Client: The surface in question is a mostly helical face of a HEPN domain-containing protein from Bacteria, and the binder is a small three-helix protein laid across it.
Target: MEKIVAHWVERAEYDLETAKVMLDTARYLYVAYMCQQAVEKLLKAIIAQQGKENLPIHNLNRLAQVVGITDDMDAEQFNFLAELTPYCIEARYGDYKESLAEIINKEKAIEIYEMTQEIFKWLYRRIV
Starting binder: NEEEEEKAFDELMDKFMDVMELPPEESLEALKEFVEKASEADAPELIEILEKRIKKLEEILENQ
What does that surface offer?

Consultant: Aromatic and greasy side chains, with charges around them. Target residues Y14, Y30 and Y33 are the aromatics, V21 and M22 add a hydrophobic patch, E10, D15 and E17 are acidic, and R11, R27, R92 and K97 are basic. The binder's helices 1 and 3 make the contacts. Everything here, structures and outcomes alike, is computed; no assay stands behind it.

Client: Start with helix 1: M to Q at position 17 plus E to Q at position 21. Is the predicted binding tighter, looser or the same?

Consultant: Looser, by a large margin. M17 packs on target Y30, Y33 and R92. Q17 keeps only Y33 and adds hydrogen bonds to D15 and K41, while Q21 gains one to R11. Polar glutamine probably replaces methionine's greasy contact poorly. The starting design stays the running best.

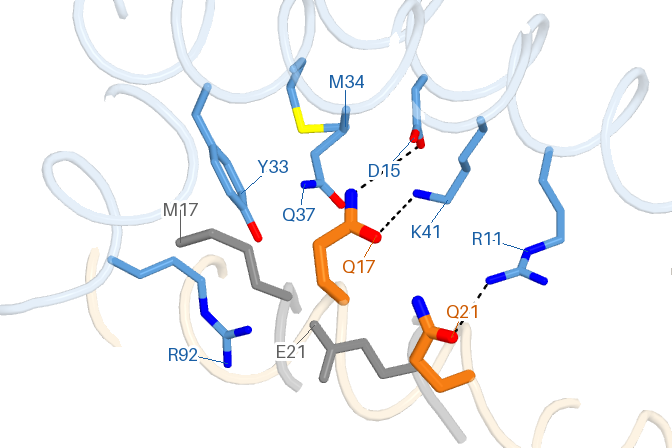
M17Q and E21Q beside target residues Y33, R92 and R11, with old side chains gray, new ones orange and the target's residues blue. These views use one predicted model apiece and draw its polar contacts as dashes; the description keeps to bonds found in a majority of the models.

Client: Now helix 3 of the starting design: E to D at position 45 and K to V at position 52. What is the predicted effect on binding?

Consultant: Negative. D45 still packs on target T25 and also reaches V21. K52 packs on E17 and forms a salt bridge with it; V52 packs on Y14 instead. Valine has no charge to offer E17, which may be part of the cost. Neither mutation is kept.

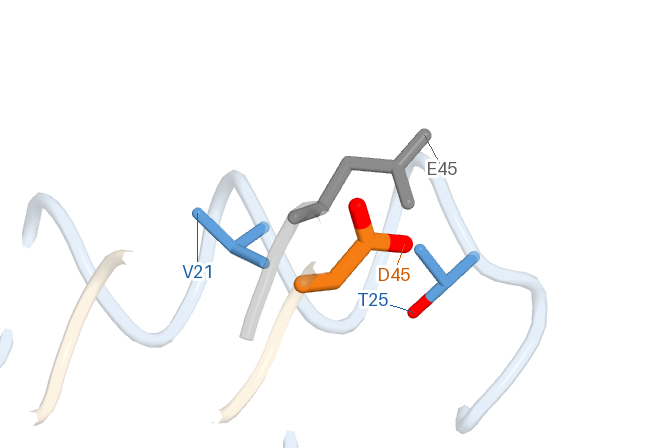
E45D beside target residues V21 and T25.

Client: If we swap in P to D at position 24, in helix 2, and K to L at position 56, in helix 3, does the modelled binder hold on any differently?

Consultant: Yes, it holds on better. P24 has no steady contact, whereas D24 forms a salt bridge with target R11. K56 packs only on E10; L56 packs on E10, R11 and Y14. An acid facing a base and a greasy side chain against an aromatic both look favorable, though the trial can't divide the credit. Both mutations carry forward.

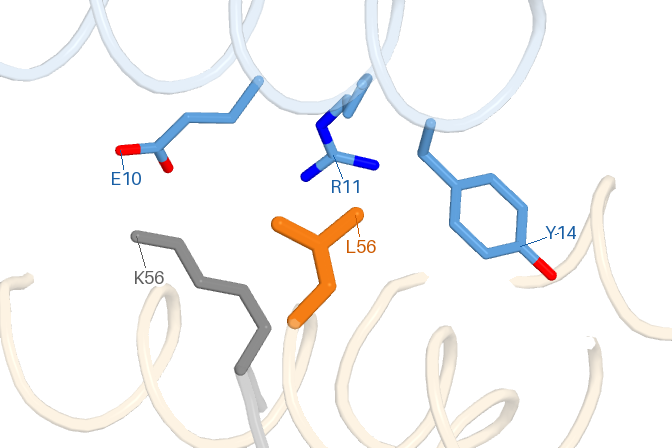
K56L beside target residues E10, R11 and Y14.

Client: On that new running best, take M to I at position 13 and M to R at position 17, both in helix 1. Improvement or regression, by prediction?

Consultant: A regression, and a large one. I13 keeps M13's packing on target Y30 and adds M22. R17 still packs on Y33 and R92 and bonds to the backbone of A91, but its positive charge now sits close to R92 and K97. That repulsion is a likely drawback. M13 and M17 stay.

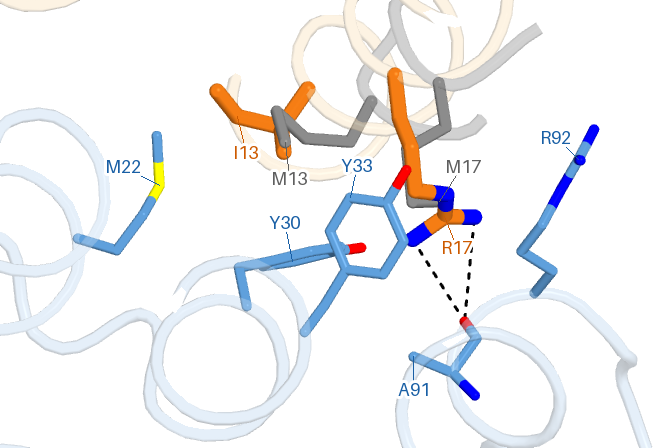
M13I and M17R beside target residues M22, Y30, Y33, A91 and R92.

Client: Suppose I to V at position 49 and R to H at position 53 were present in helix 3. Would this become a poorer binder in the model?

Consultant: Yes, a much poorer one. I49's backbone hydrogen-bonds to target Y14 while its side chain packs on T18, V21 and M22; V49 keeps only T18. H53 holds R53's packing on Y14 and removes a like charge near R11. Valine is smaller than isoleucine, so it may fill the patch less well. The running best is unchanged.

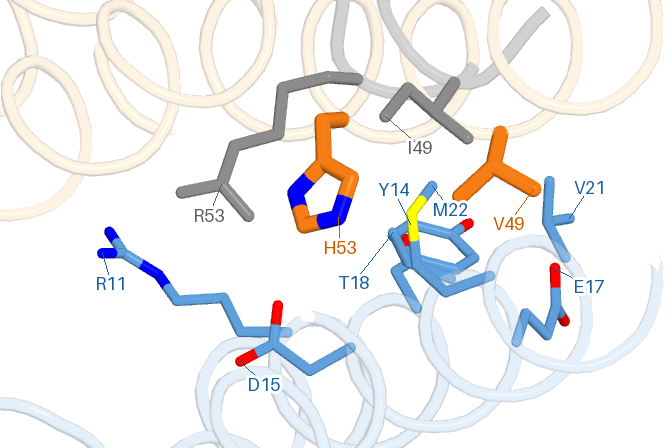
I49V and R53H beside target residues Y14, T18, V21 and M22.

Client: Next, four mutations: D to N at position 10, M to F at position 17, D to G at position 24 and L to K at position 56. Does this variant represent a predicted improvement?

Consultant: No, a large regression. N10 keeps the hydrogen bond to target Y30, and F17 packs on more than M17 does, adding Y30 and M34. But G24 loses the salt bridge with R11, and K56 retreats to E10 alone. Losing that charge pair and the greasy contact on Y14 plausibly outweighs what F17 gains. All four are dropped.

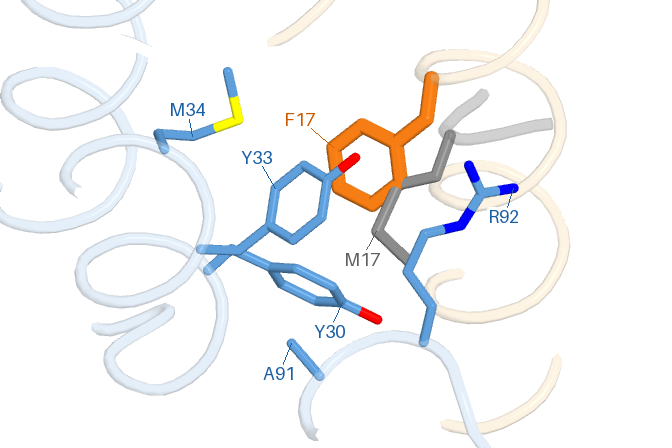
M17F beside target residues Y30, Y33, M34 and R92.

Client: Then F to I at position 9, in helix 1, with L to Q at position 56. Tighter, looser or the same, as predicted?

Consultant: Looser, by a lot. F9 packs on target M22, R27 and Y30, but I9 touches only R27. Q56 keeps Y14 and gives up E10 and R11. Isoleucine lacks an aromatic ring to set against Y30, a plausible part of the loss. F9 and L56 remain.

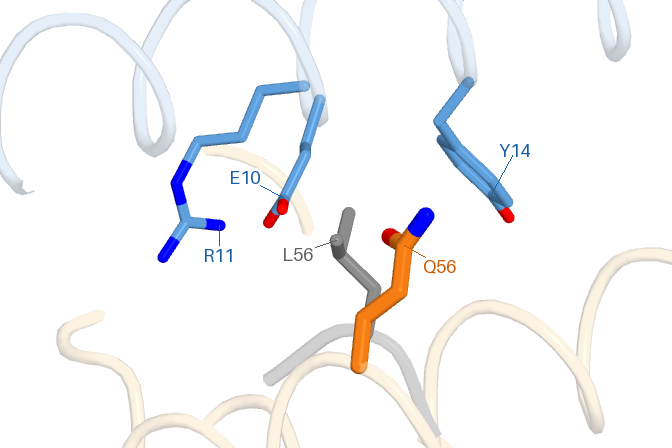
L56Q beside target residues E10, R11 and Y14.

Client: Consider D to Y at position 18, I to M at position 49, K to Q at position 52 and L to R at position 57. What is the expected effect on binding?

Consultant: Negative. D18 forms a salt bridge with target R92, and Y18 finds no steady contact. M49 keeps T18 but loses V21, M22 and the backbone bond to Y14. Q52 still packs on Y14 and gains a hydrogen bond to E17. R57 brings a positive charge near R11. The lost charge pair at position 18 is one likely cost. The running best stands.

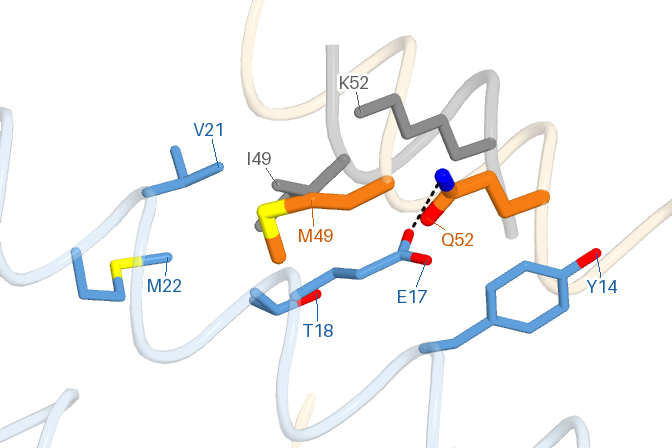
I49M and K52Q beside target residues Y14, E17, T18, V21 and M22.

Client: If we swap in D to V at position 10, D to Y at position 14, E to D at position 45 and I to Q at position 49, does the modelled grip change?

Consultant: Yes, it loses hold badly. V10 can't keep D10's hydrogen bond to target Y30. The binder's new Y14 trades a salt bridge with K97 for packing and hydrogen bonds at R92 and K97. D45 keeps T25 but not the salt bridge with R27, perhaps because aspartate is shorter. Q49 keeps its backbone bond to the target's Y14 and loses M22. None of the four is adopted.

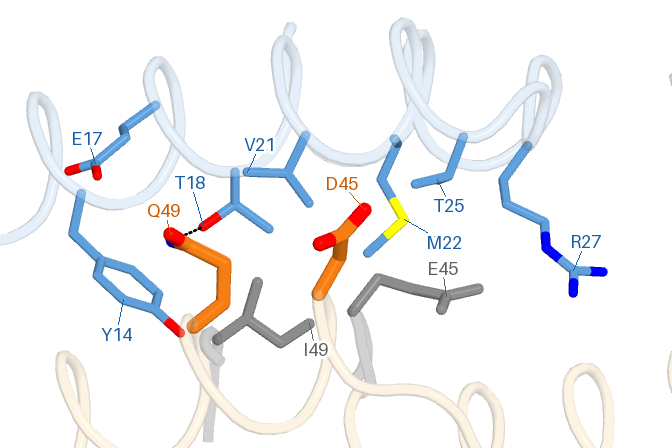
E45D and I49Q beside target residues Y14, T18, V21, M22, T25 and R27.

Client: Now F to S at position 9 and L to A at position 56. Predicted improvement or regression?

Consultant: A regression, again large. S9 has only a marginal contact with target R27, where F9 packs on M22, R27 and Y30. A56 is left with a faint touch on E10. Both replacements are small, so both probably leave the surface poorly covered. F9 and L56 stay in place.

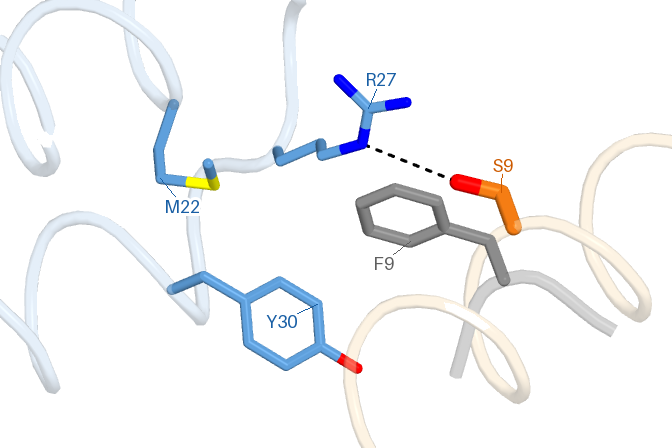
F9S beside target residues M22, R27 and Y30.

Client: Suppose D to H at position 10 and K to R at position 52 were present. Would the model call this a poorer binder?

Consultant: No, a better one. H10 keeps D10's hydrogen bond to target Y30 and also packs on Y30 and K97. R52 packs on Y14 just as K52 does. Histidine's ring against a tyrosine is a plausible source of the gain, but the two mutations aren't separated. Both join the running best.

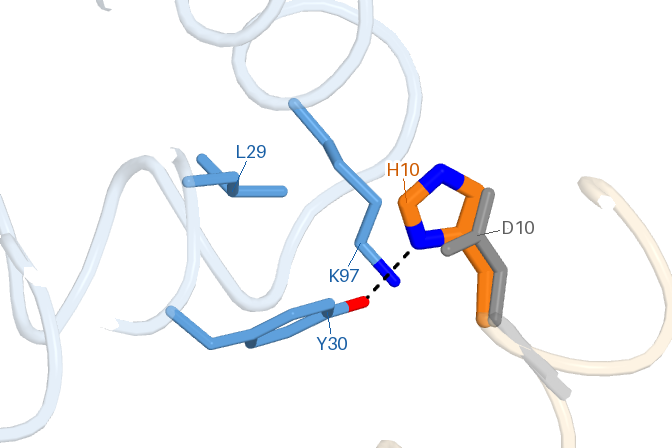
D10H beside target residues Y30 and K97.

Client: With those in place, does R to Y at position 53 plus L to H at position 57 represent a predicted improvement?

Consultant: No, a large regression. Y53 keeps R53's packing on target Y14, gains hydrogen bonds to D15 and T18, and removes a like charge near R11. H57 drops L57's slight touch on R11. Nearby, I49 loses its backbone bond to Y14 and its packing on M22. The direct contacts at 53 don't explain the result; the disturbance around I49 might. R53 and L57 stay.

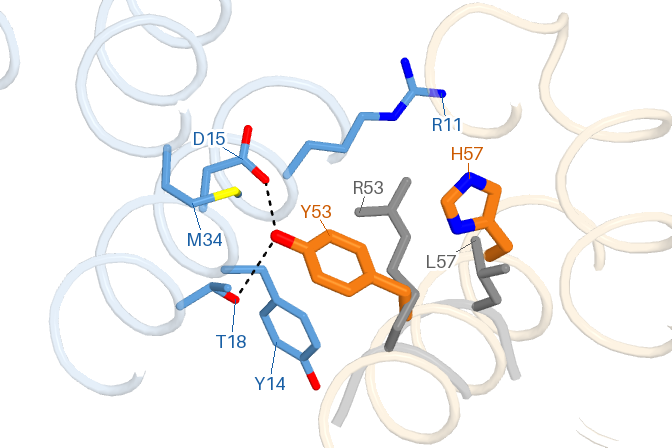
R53Y and L57H beside target residues R11, Y14, D15 and T18.

Client: Try H to N at position 10, M to L at position 20, E to F at position 48 and I to V at position 49. Tighter, looser or the same in the model?

Consultant: Looser. N10 keeps the hydrogen bond to target Y30 but loses H10's packing there and on K97. L20 only grazes Y14, where M20 packs. F48 holds V21 as E48 does, and V49 gives up M22. Asparagine has no ring to stack, which may contribute. The running best is kept whole.

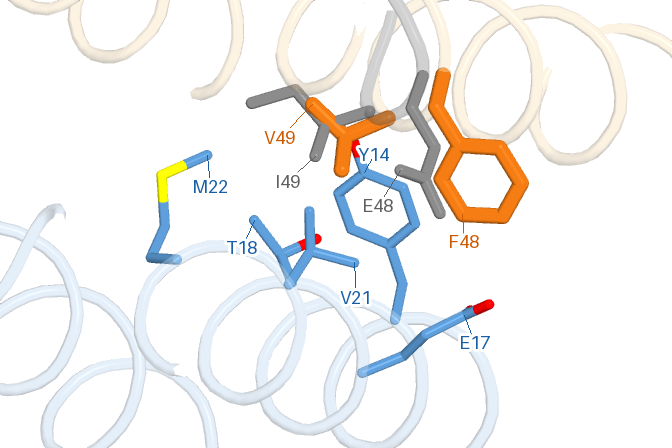
E48F and I49V beside target residues Y14, T18, V21 and M22.

Client: And D to N at position 18, E to D at position 21, I to V at position 49 and L to Q at position 57: what is the predicted effect?

Consultant: Strongly negative. D18 and E21 both form salt bridges with target R92. N18 is uncharged and scarcely touches it, while D21 pairs with K41 instead. V49 loses M22 and the backbone bond to Y14, and Q57 has no steady contact. Leaving R92 without its acidic partners is a likely cost. Nothing carries forward.

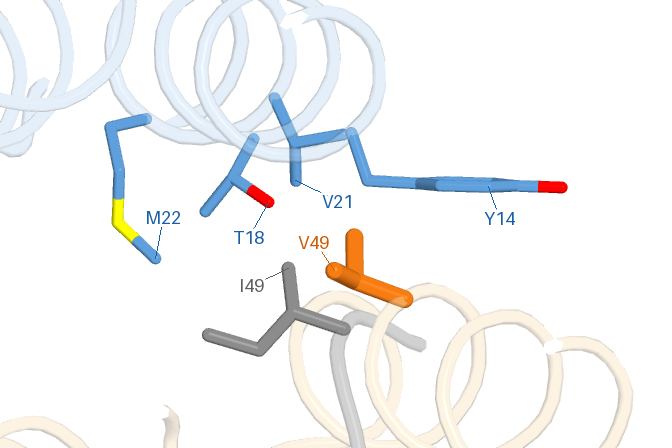
I49V beside target residues Y14, T18, V21 and M22.

Client: If we swap in F to W at position 9, F to H at position 16, D to A at position 24 and I to V at position 49, does the modelled binder hold on differently?

Consultant: Yes, it loses hold by a wide margin. The model can't settle on a placement for this variant, so there are no new contacts to compare. What is at stake is F9 on target R27 and Y30, F16 on Y14, D24's salt bridge with R11, and I49's patch. Which change matters most is unknown. The running best remains.

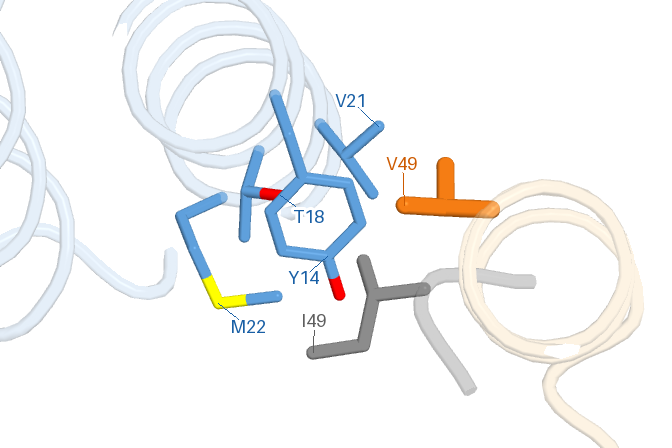
I49V laid onto the earlier design's pose, beside target residues Y14, T18, V21 and M22.

Client: Next, K to E at position 15, M to R at position 20, E to Y at position 48 and N to E at position 63. Improvement or regression, by prediction?

Consultant: An improvement. M20 packs on target Y14; R20 instead forms a salt bridge with D15 and hydrogen bonds to Y33 and Q37, despite sitting near K41. Y48 keeps E48's packing on V21. E63 retains the backbone bond to K3 and adds a hydrogen bond to H7. Position 15 has no steady contact either way. R20's pairing with an acid is a plausible contributor, but the credit is shared. All four carry forward.

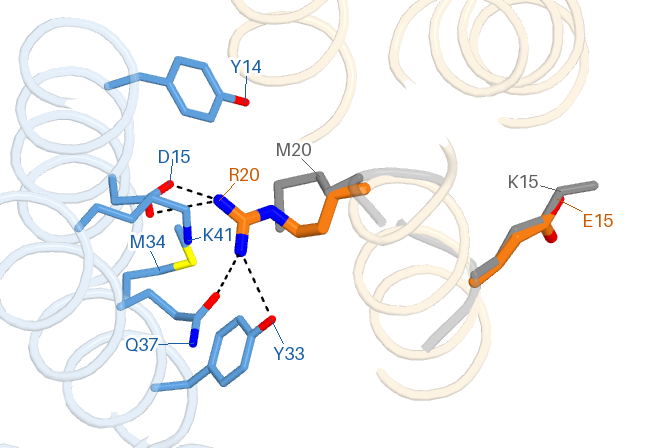
K15E and M20R beside target residues D15, Y33, Q37 and K41.

Client: Suppose M to Y at position 13, E to W at position 45, L to F at position 57 and E to D at position 63 were added. Would this become a poorer binder in the model?

Consultant: Yes, a far poorer one. Again no placement is reliable enough to read contacts from. Before the change, M13 packs on target Y30, E45 packs on T25 and pairs with R27, L57 grazes R11, and E63 bonds to K3 and H7. Tryptophan can't replace E45's charge, a possible factor. None is kept.

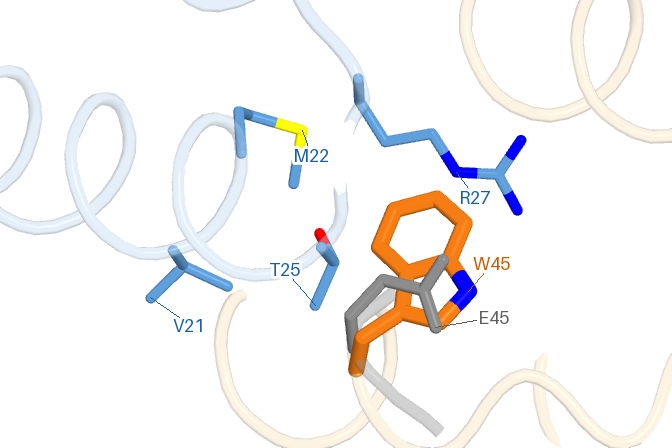
E45W laid onto the earlier design's pose, beside target residues V21, M22, T25 and R27.

Client: So which design comes out on top?

Consultant: The one carrying R20 and Y48, with the earlier gains beneath them. It is predicted to bind far better than the starting design.
Final binder: NEEEEEKAFHELMDEFMDVRELPDEESLEALKEFVEKASEADAPELIYILERRIKLLEEILEEQ

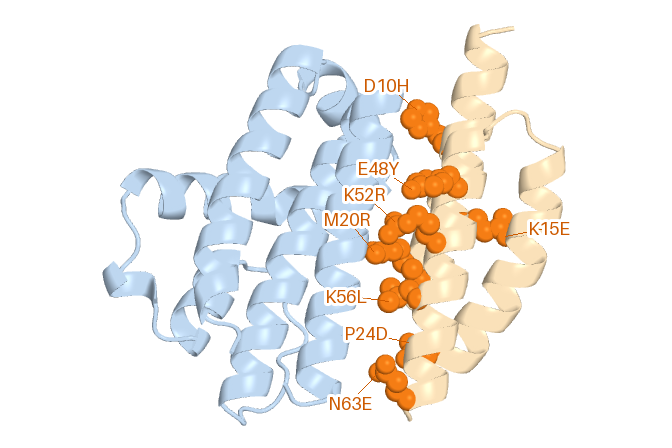
The whole final complex, target pale blue and binder pale orange, with side chains that differ from the start shown as orange spheres.

Client: What does this target want from a binder?

Consultant: The predictions favor a greasy core with well-placed charges around it. In helix 1, they favor phenylalanine at 9 against R27 and Y30, and methionine at 17 against Y33 and R92. Histidine at 10 suits Y30, and acids at 14 and 18 suit K97 and R92. Arginine at 20 can pair with D15.

In helix 2, aspartate at 24 answers R11. In helix 3, isoleucine at 49 fills the T18, V21 and M22 patch, and every replacement tried there falls in a losing trial. Leucine at 56 covers E10, R11 and Y14, glutamate at 45 serves T25 and R27, and arginine at 53 is best left alone, though its contacts don't say why.

What to avoid is small or polar side chains at 9 and 56, lost acids facing R11 or R92, and extra positive charge near R92 and K97. Since the mutations always come in groups, each of these is a lean rather than a proven rule.